# Reading a minibinder interface, mutation by mutation

The target was a tetrapyrrole methylase domain-containing protein from Eubacteriales: MYKIKIIGVGPGGPSFITPEAVAAIEGADVIIGGGRHMEIYAPPGRESHVLSGNLEEILDAIRNRGEKEVAVLATGDPGMYGILKYLRTHFNPEDIEVIPGISSVQLAFARLCLPWHDAVIFSAHGRPAEKLAELAGNVGKAAVLTGTDNPPEKVFEIFGQGGAQREYYFCFDLSLPSESIIKLSSGDVFPDDYKGRHNCVMVIVDE

The starting design was an 80-residue minibinder: MKYKLSDEILEKFHEELIKTNPDIFDYLESDEIKEVIGNALVKFLAKNLPGFDEKEVDDEIRDDLLYQFFMFYQRKEYKQ

Backbone model:
Amino acid sequence: MYKIKIIGVGPGGPSFITPEAVAAIEGADVIIGGGRHMEIYAPPGRESHVLSGNLEEILDAIRNRGEKEVAVLATGDPGMYGILKYLRTHFNPEDIEVIPGISSVQLAFARLCLPWHDAVIFSAHGRPAEKLAELAGNVGKAAVLTGTDNPPEKVFEIFGQGGAQREYYFCFDLSLPSESIIKLSSGDVFPDDYKGRHNCVMVIVDE
Amino acid sequence: MKYKLSDEILEKFHEELIKTNPDIFDYLESDEIKEVIGNALVKFLAKNLPGFDEKEVDDEIRDDLLYQFFMFYQRKEYKQ
């Protein structure tokens, strides 16, 4: 019986996918993933299912796999706010094999040359301003995954409301040609050129 | 902002999304789940919003539509 492989493909740059992930993709009979991942990673001619607007169709493709090995592609690492949380509520964990990938959080700390075993990691996605403000008051070293609904300029403003003097690193498009990192202090004006860039990890280091 | 979505249309989408994906809001942090929601939203608007042209939707337009839905969802969750 073949397990369902959930494969972390890394933060996006081609050199950041692991050899284990590549081998797993090449060995799978069916690839399930987002449109961009399919364009980059799906072998030509391989049976493929792009993530549709209906999760039940995706679940049915996995349920009806028979003797086919199915790979589900995930951005970064499947356990870092990825699809693993969803899939393990619909399939027995014993039927799932997770192949790790390099998370953008790992890469952010690597770029900053900082240890991160003591960092609090959380996502700003799906969180209202009041909840983010509450979290901001309770952390000294953190990585915050920003997103479409809580872009980095909004998160910066919210975290600044607490009055603490902080250093912020906004790490954009890590692993991609457009990668850039900017440093801001409490009270700085968020640069207009960076507003609305959604692919960002904000790192806070209180000194 | 190519399309500005009313709270009325977003409420209808929210209701339809839950019907076909009842537990989806527990997983909003996932890039994969967000892609599913974005694709569902585009299909919903093609069916329900006059003047919406699905063929014009690129990644930037999809992200903006998804932003509008998530801002609506946040307001809905915290009105209580």

The binder's second helix and the loop before it lay across a patch including the target's Leu51, Gly53, Leu55, Ile83 and Tyr86. Its third helix faced the target loops around His125 and Thr148.

All structures and binding outcomes here were computed, and none was measured. Each candidate was compared with the reference, meaning the best design up to that point.

## 1. Tyr67Phe

The Tyr67Phe variant was predicted to bind about as well as the starting design. Without its hydroxyl, this third-helix ring still rested on the target's Thr148 but no longer on Asp149, suggesting that the hydroxyl contributed little. The mutation was not kept.

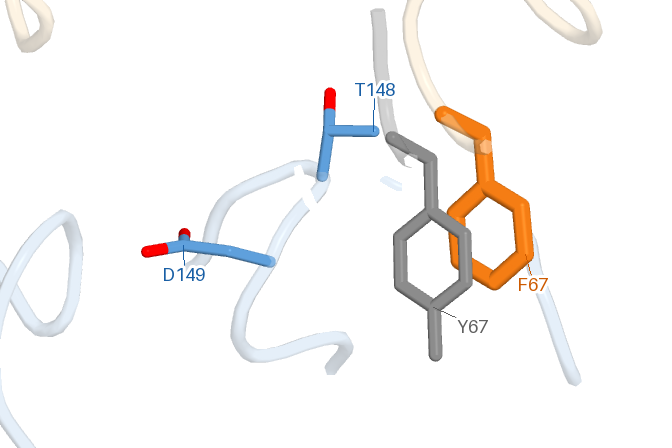
Tyr67Phe, with the old side chain in gray, the new one in orange, and the target's Thr148 and Asp149 in blue. Throughout, dashed lines are the polar contacts of just the one model drawn; the text goes by what most predictions agree on, which may be fewer bonds.

## 2. Glu32Ile and Ala40His

Introducing Glu32Ile and Ala40His into the second helix decreased predicted affinity, and both were dropped. Isoleucine preserved packing against the target's Leu51, Ala74 and Ile83, but could not reproduce glutamate's hydrogen bonds to Thr75. Histidine added a hydrogen bond to the target's Gly53 backbone. The lost Thr75 bonds were a plausible cause, though neither mutation was tested separately.

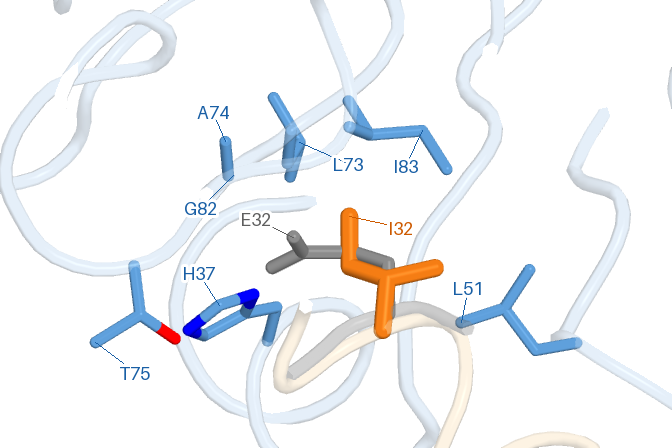
Glu32Ile among the target's Leu51, Ala74, Thr75 and Ile83.

## 3. Tyr27Arg

Taken alone, Tyr27Arg was expected to bind far less tightly, so the reference stood. Like tyrosine, arginine at this loop position lay against the target's Lys85 and Tyr86 and hydrogen-bonded to Thr89. The neighboring binder Asp26 lost a backbone bond to Lys85, hardly enough to explain the drop. Perhaps a flexible, positive side chain made a poor replacement for a ring beside the target's lysine.

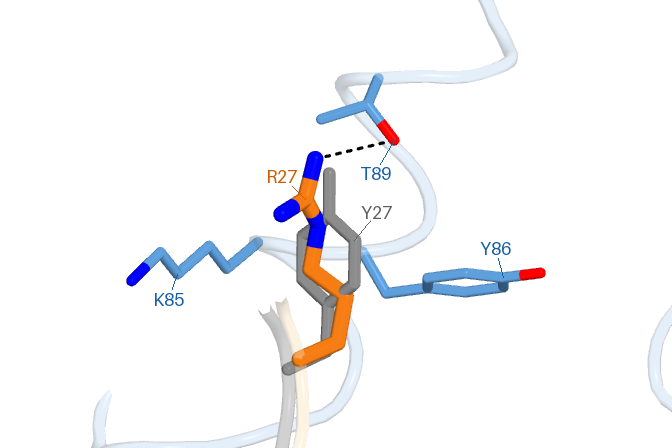
Tyr27Arg beside the target's Lys85, Tyr86 and Thr89.

## 4. Asp23Glu and Asp63Glu

Next came Asp23Glu and Asp63Glu. They helped predicted binding, and this candidate became the reference.

Both aspartates had only grazed the target. One carbon longer, Glu23 in the loop hydrogen-bonded to the target's His90 and leaned on Tyr86. Glu63 in the third helix settled against the target's Thr148 and His198, hydrogen-bonding to the threonine. The binder's Asn21 also gained a bond to the target's Gly53 backbone. Extra reach may have helped at either position.

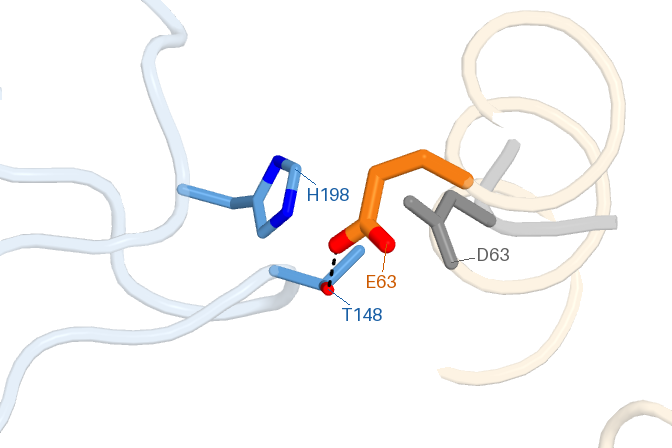
Asp63Glu with the target's Thr148 and His198.

## 5. Tyr27Phe and Ser30Gln

For the Tyr27Phe and Ser30Gln variant, modelled binding stayed about the same, and the pair was set aside. Phe27 retained the ring's contacts with the target's Lys85 and Tyr86 and added packing on Thr89. In the same loop, Gln30 hydrogen-bonded to the target's Tyr86 backbone, while the backbone bond to Tyr81 passed from binder position 30 to Asp31. Contacts seemed mostly to have been traded.

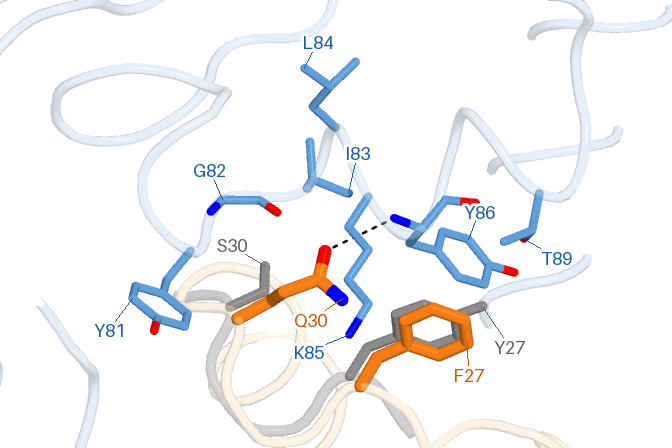
Ser30Gln and Tyr27Phe near the target's Tyr81, Gly82, Lys85, Tyr86 and Thr89.

## 6. Val36Tyr and Glu63Ile

Relative to the reference, Val36Tyr and Glu63Ile made the predicted interaction far weaker, and neither was kept. Valine in the second helix had sat on the target's Gly53 and Leu55. Tyrosine spread onto Ser52 and Asn54 too, but the binder's Asn21 and Ile24 lost bonds or packing along that stretch, possibly through crowding. Ile63, unable to hydrogen-bond through its side chain, lost the target's Thr148. Either mutation could have done the damage.

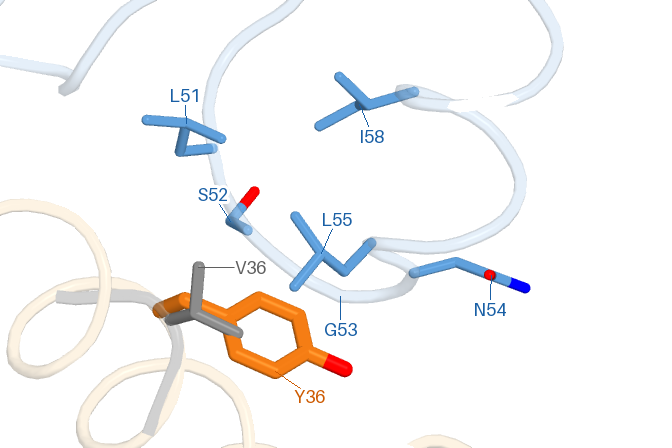
Val36Tyr against the target's Ser52, Gly53, Asn54 and Leu55.

## 7. Gln74Tyr

The Gln74Tyr variant was predicted to leave the binder about as able to bind, so the reference was unchanged. Glutamine in the third helix had only brushed the target, whereas tyrosine hydrogen-bonded to the target's His125 and lay against Gly126 and Asp149. Elsewhere, the binder's Asn21 and Ser30 lost hydrogen bonds to the target's backbone, which may have offset the gain.

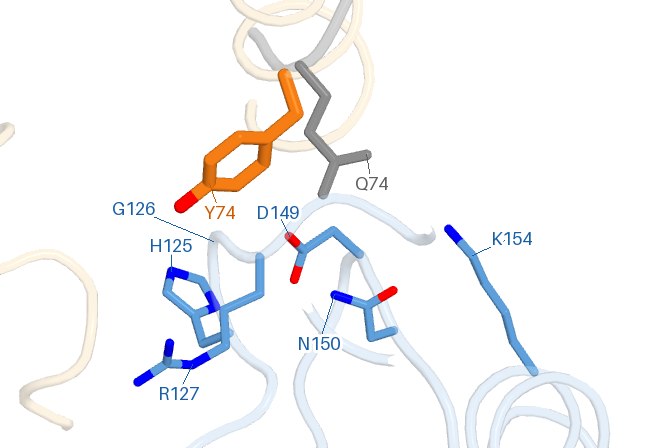
Gln74Tyr near the target's His125, Gly126 and Asp149.

## 8. Tyr27Phe and Lys34Arg

Introducing Tyr27Phe and Lys34Arg increased computed affinity, and both entered the reference. Phe27 again covered the target's Lys85, Tyr86 and Thr89. In the second helix, lysine had simply rested on the target's His125, while arginine, with its broad hydrogen-donating tip, also bonded to it. Since Tyr27Phe had brought no net gain in candidate 5, arginine seemed the likelier contributor, though it was never isolated.

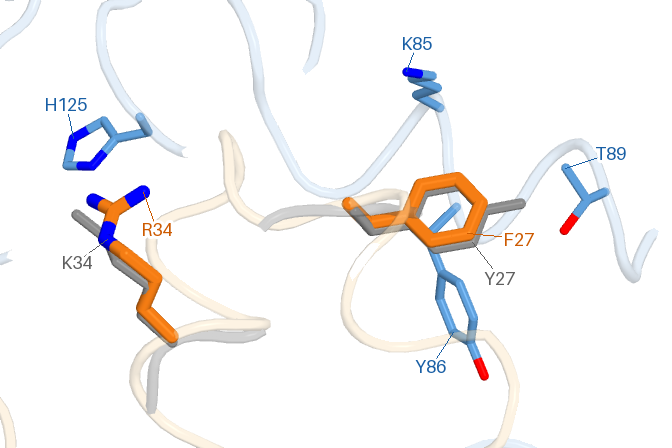
Tyr27Phe and Lys34Arg with the target's Lys85, Tyr86, Thr89 and His125.

## 9. Gln74Tyr

Taken alone on the updated reference, Gln74Tyr was predicted to bind more tightly, and it was carried forward.

Here glutamine had bonded to the target's Asp149 backbone and Lys154. Tyrosine bridged two target loops, lying along Gly126, Arg127 and Pro128 and hydrogen-bonding to the Gly126 and Arg127 backbone, Asp149 and Asn150. The binder's Glu29 also gained a salt bridge to the target's Arg127. The contrast with candidate 7 suggested that context mattered: with binder Arg34 now bonded to the target's His125, the ring may have found a better seat.

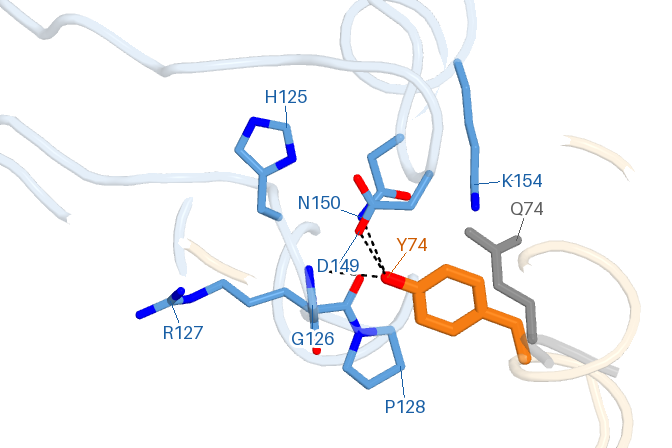
Gln74Tyr with the target's Gly126, Arg127, Pro128, Asp149 and Asn150.

## 10. Asn21Asp

Then came Asn21Asp. It hurt predicted binding and was discarded. This loop asparagine had hydrogen-bonded to the target's backbone at Gly53 and Leu55, but aspartate made only glancing contact with Leu55. An amide both donates and accepts hydrogen bonds, while a carboxylate only accepts them, which probably mattered here.

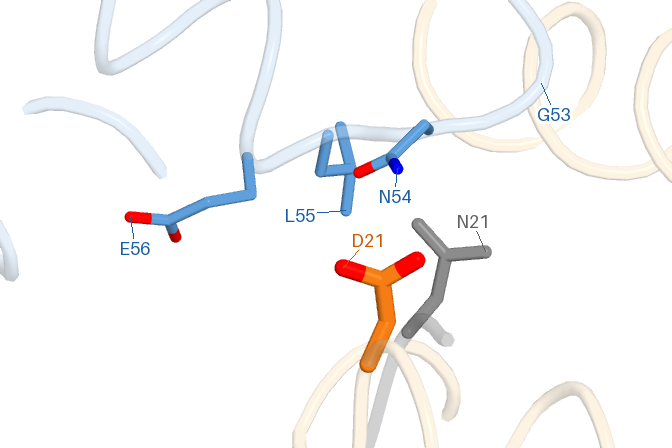
Asn21Asp beside the target's Gly53, Asn54, Leu55 and Glu56.

## 11. Glu63Asp

For the Glu63Asp variant, modelled binding remained about the same, and glutamate stayed. The shorter acid preserved both packing and hydrogen bonds with the target's Thr148 and His198. Length thus seemed unimportant in this setting, hinting that Glu23 had supplied more of candidate 4's gain.

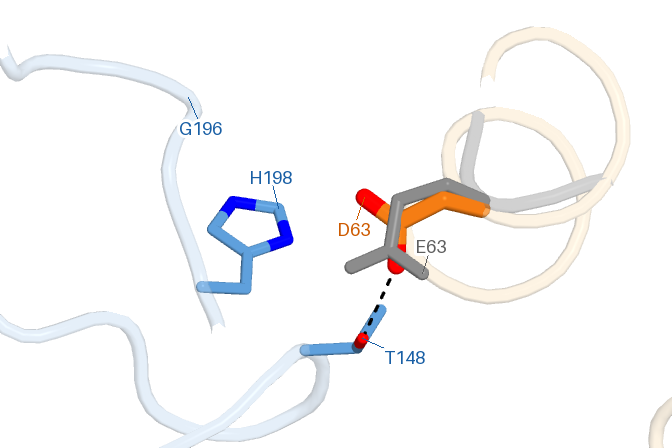
Glu63Asp with the target's Thr148 and His198.

## 12. Glu29Val and Glu35Arg

Relative to the reference, Glu29Val and Glu35Arg made the computed interaction much weaker, and both were rejected. Val29 in the loop still touched the target's Tyr81 but lost Ser123 and the Arg127 salt bridge. Arg35 in the second helix gave up glutamate's hydrogen bond to the target's Gly35 backbone, where an acceptor was probably needed. The binder's Glu32 also lost a bond to the target's Thr75. The two mutations' shares could not be separated.

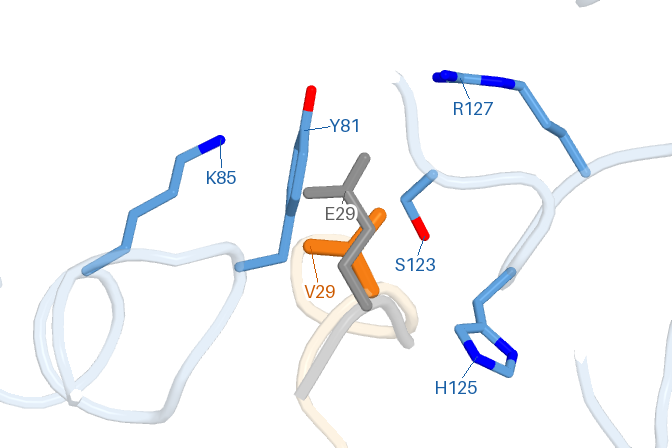
Glu29Val near the target's Tyr81, Ser123 and Arg127.

## 13. Arg34Gln and Tyr74Gln

The Arg34Gln and Tyr74Gln variant was predicted to be less able to bind, and was not kept. The shorter Gln34 scarcely reached the target's His125. Gln74 returned to the target's Asp149 and Lys154, abandoning the Gly126 to Pro128 stretch, and the binder's Glu29 lost its salt bridge. Both mutations loosened contact with the same target loop, a likely reason for the decline.

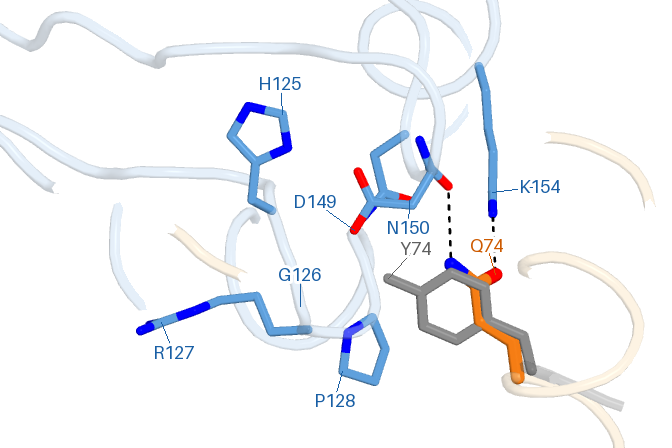
Tyr74Gln among the target's Gly126, Arg127, Pro128, Asp149 and Lys154.

## 14. Arg34Lys and Gln80Tyr

Introducing Arg34Lys and Gln80Tyr decreased expected affinity, so the reference held. Lysine kept the positive charge but lost the hydrogen bond to the target's His125. At the binder's C-terminus, where glutamine had made no lasting contact, tyrosine reached the target's Pro128. The result fitted a preference for arginine at position 34, although a cost from Tyr80 could not be excluded.

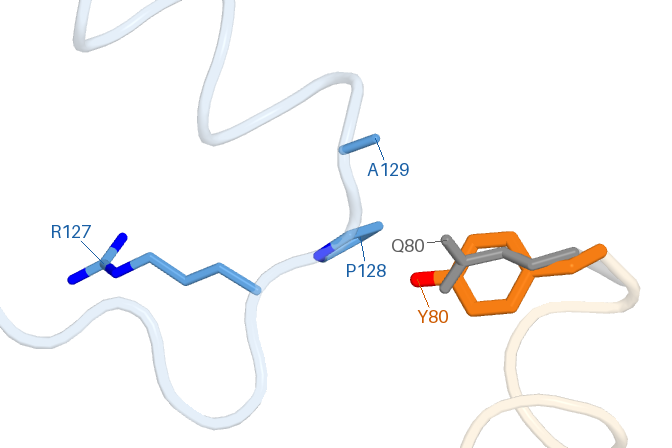
Gln80Tyr near the target's Arg127, Pro128 and Ala129.

## 15. Glu63Asp and Tyr74Gln

Taken together, Glu63Asp and Tyr74Gln were predicted to bind less tightly, and neither was adopted. Asp63 now only rested on the target's His198, without hydrogen bonds, and Gln74 held just the target's Lys154. Because Glu63Asp alone had been neutral, losing the tyrosine was the likelier cause.

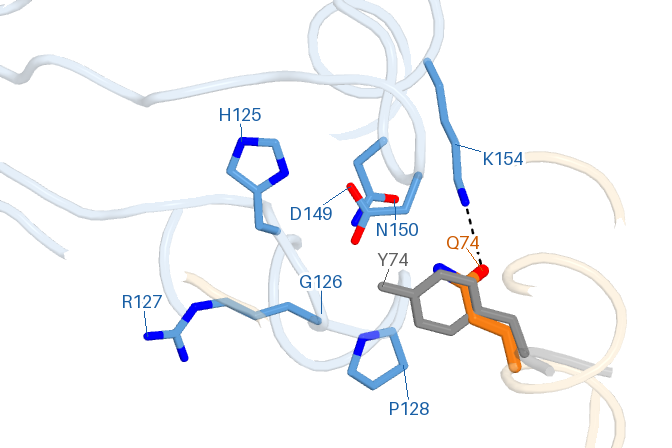
Tyr74Gln with the target's Gly126, Arg127, Pro128, Asp149 and Lys154.

## What this target wants

The best design was candidate 9, carrying Asp23Glu, Tyr27Phe, Lys34Arg, Asp63Glu and Gln74Tyr. It was predicted to bind far better than the start, with a confidently modelled interface.

Its sequence was: MKYKLSDEILEKFHEELIKTNPEIFDFLESDEIREVIGNALVKFLAKNLPGFDEKEVDDEIREDLLYQFFMFYYRKEYKQ

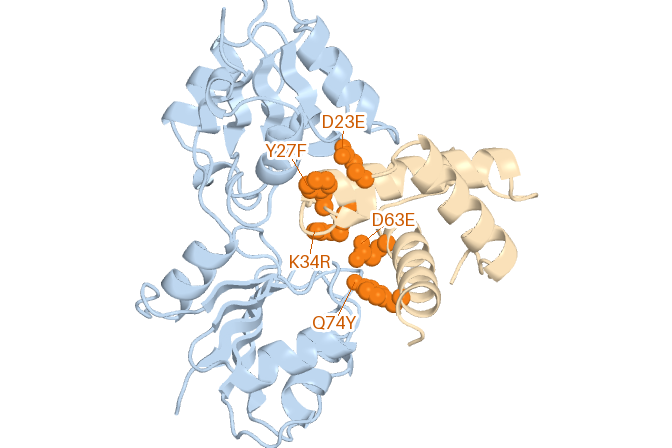
The final complex, with the target in pale blue, the binder in pale orange, and side chains that differ from the start as orange spheres.

In the binder's loop, the predictions favored an amide at 21 for the target's Gly53 and Leu55 backbone, and an aromatic ring at 27 against the target's Lys85 and Tyr86. Across the interface, they favored tyrosine at 74 bridging the target's Gly126 and Asp149 loops, in a design with arginine at 34 holding the target's His125.

On evidence from paired mutations, they also leaned toward binder glutamates at 23, 29, 32 and 35, facing the target's His90, Arg127, Thr75 and Gly35 respectively, and a compact valine at 36. Binder position 63 accepted either acid while Tyr74 was present, and 67 tolerated phenylalanine.

The predictions argued most directly against arginine at binder position 27 and aspartate at 21. More tentatively, they discouraged bulk at 36 and replacing the interface acids with hydrophobic or positive side chains.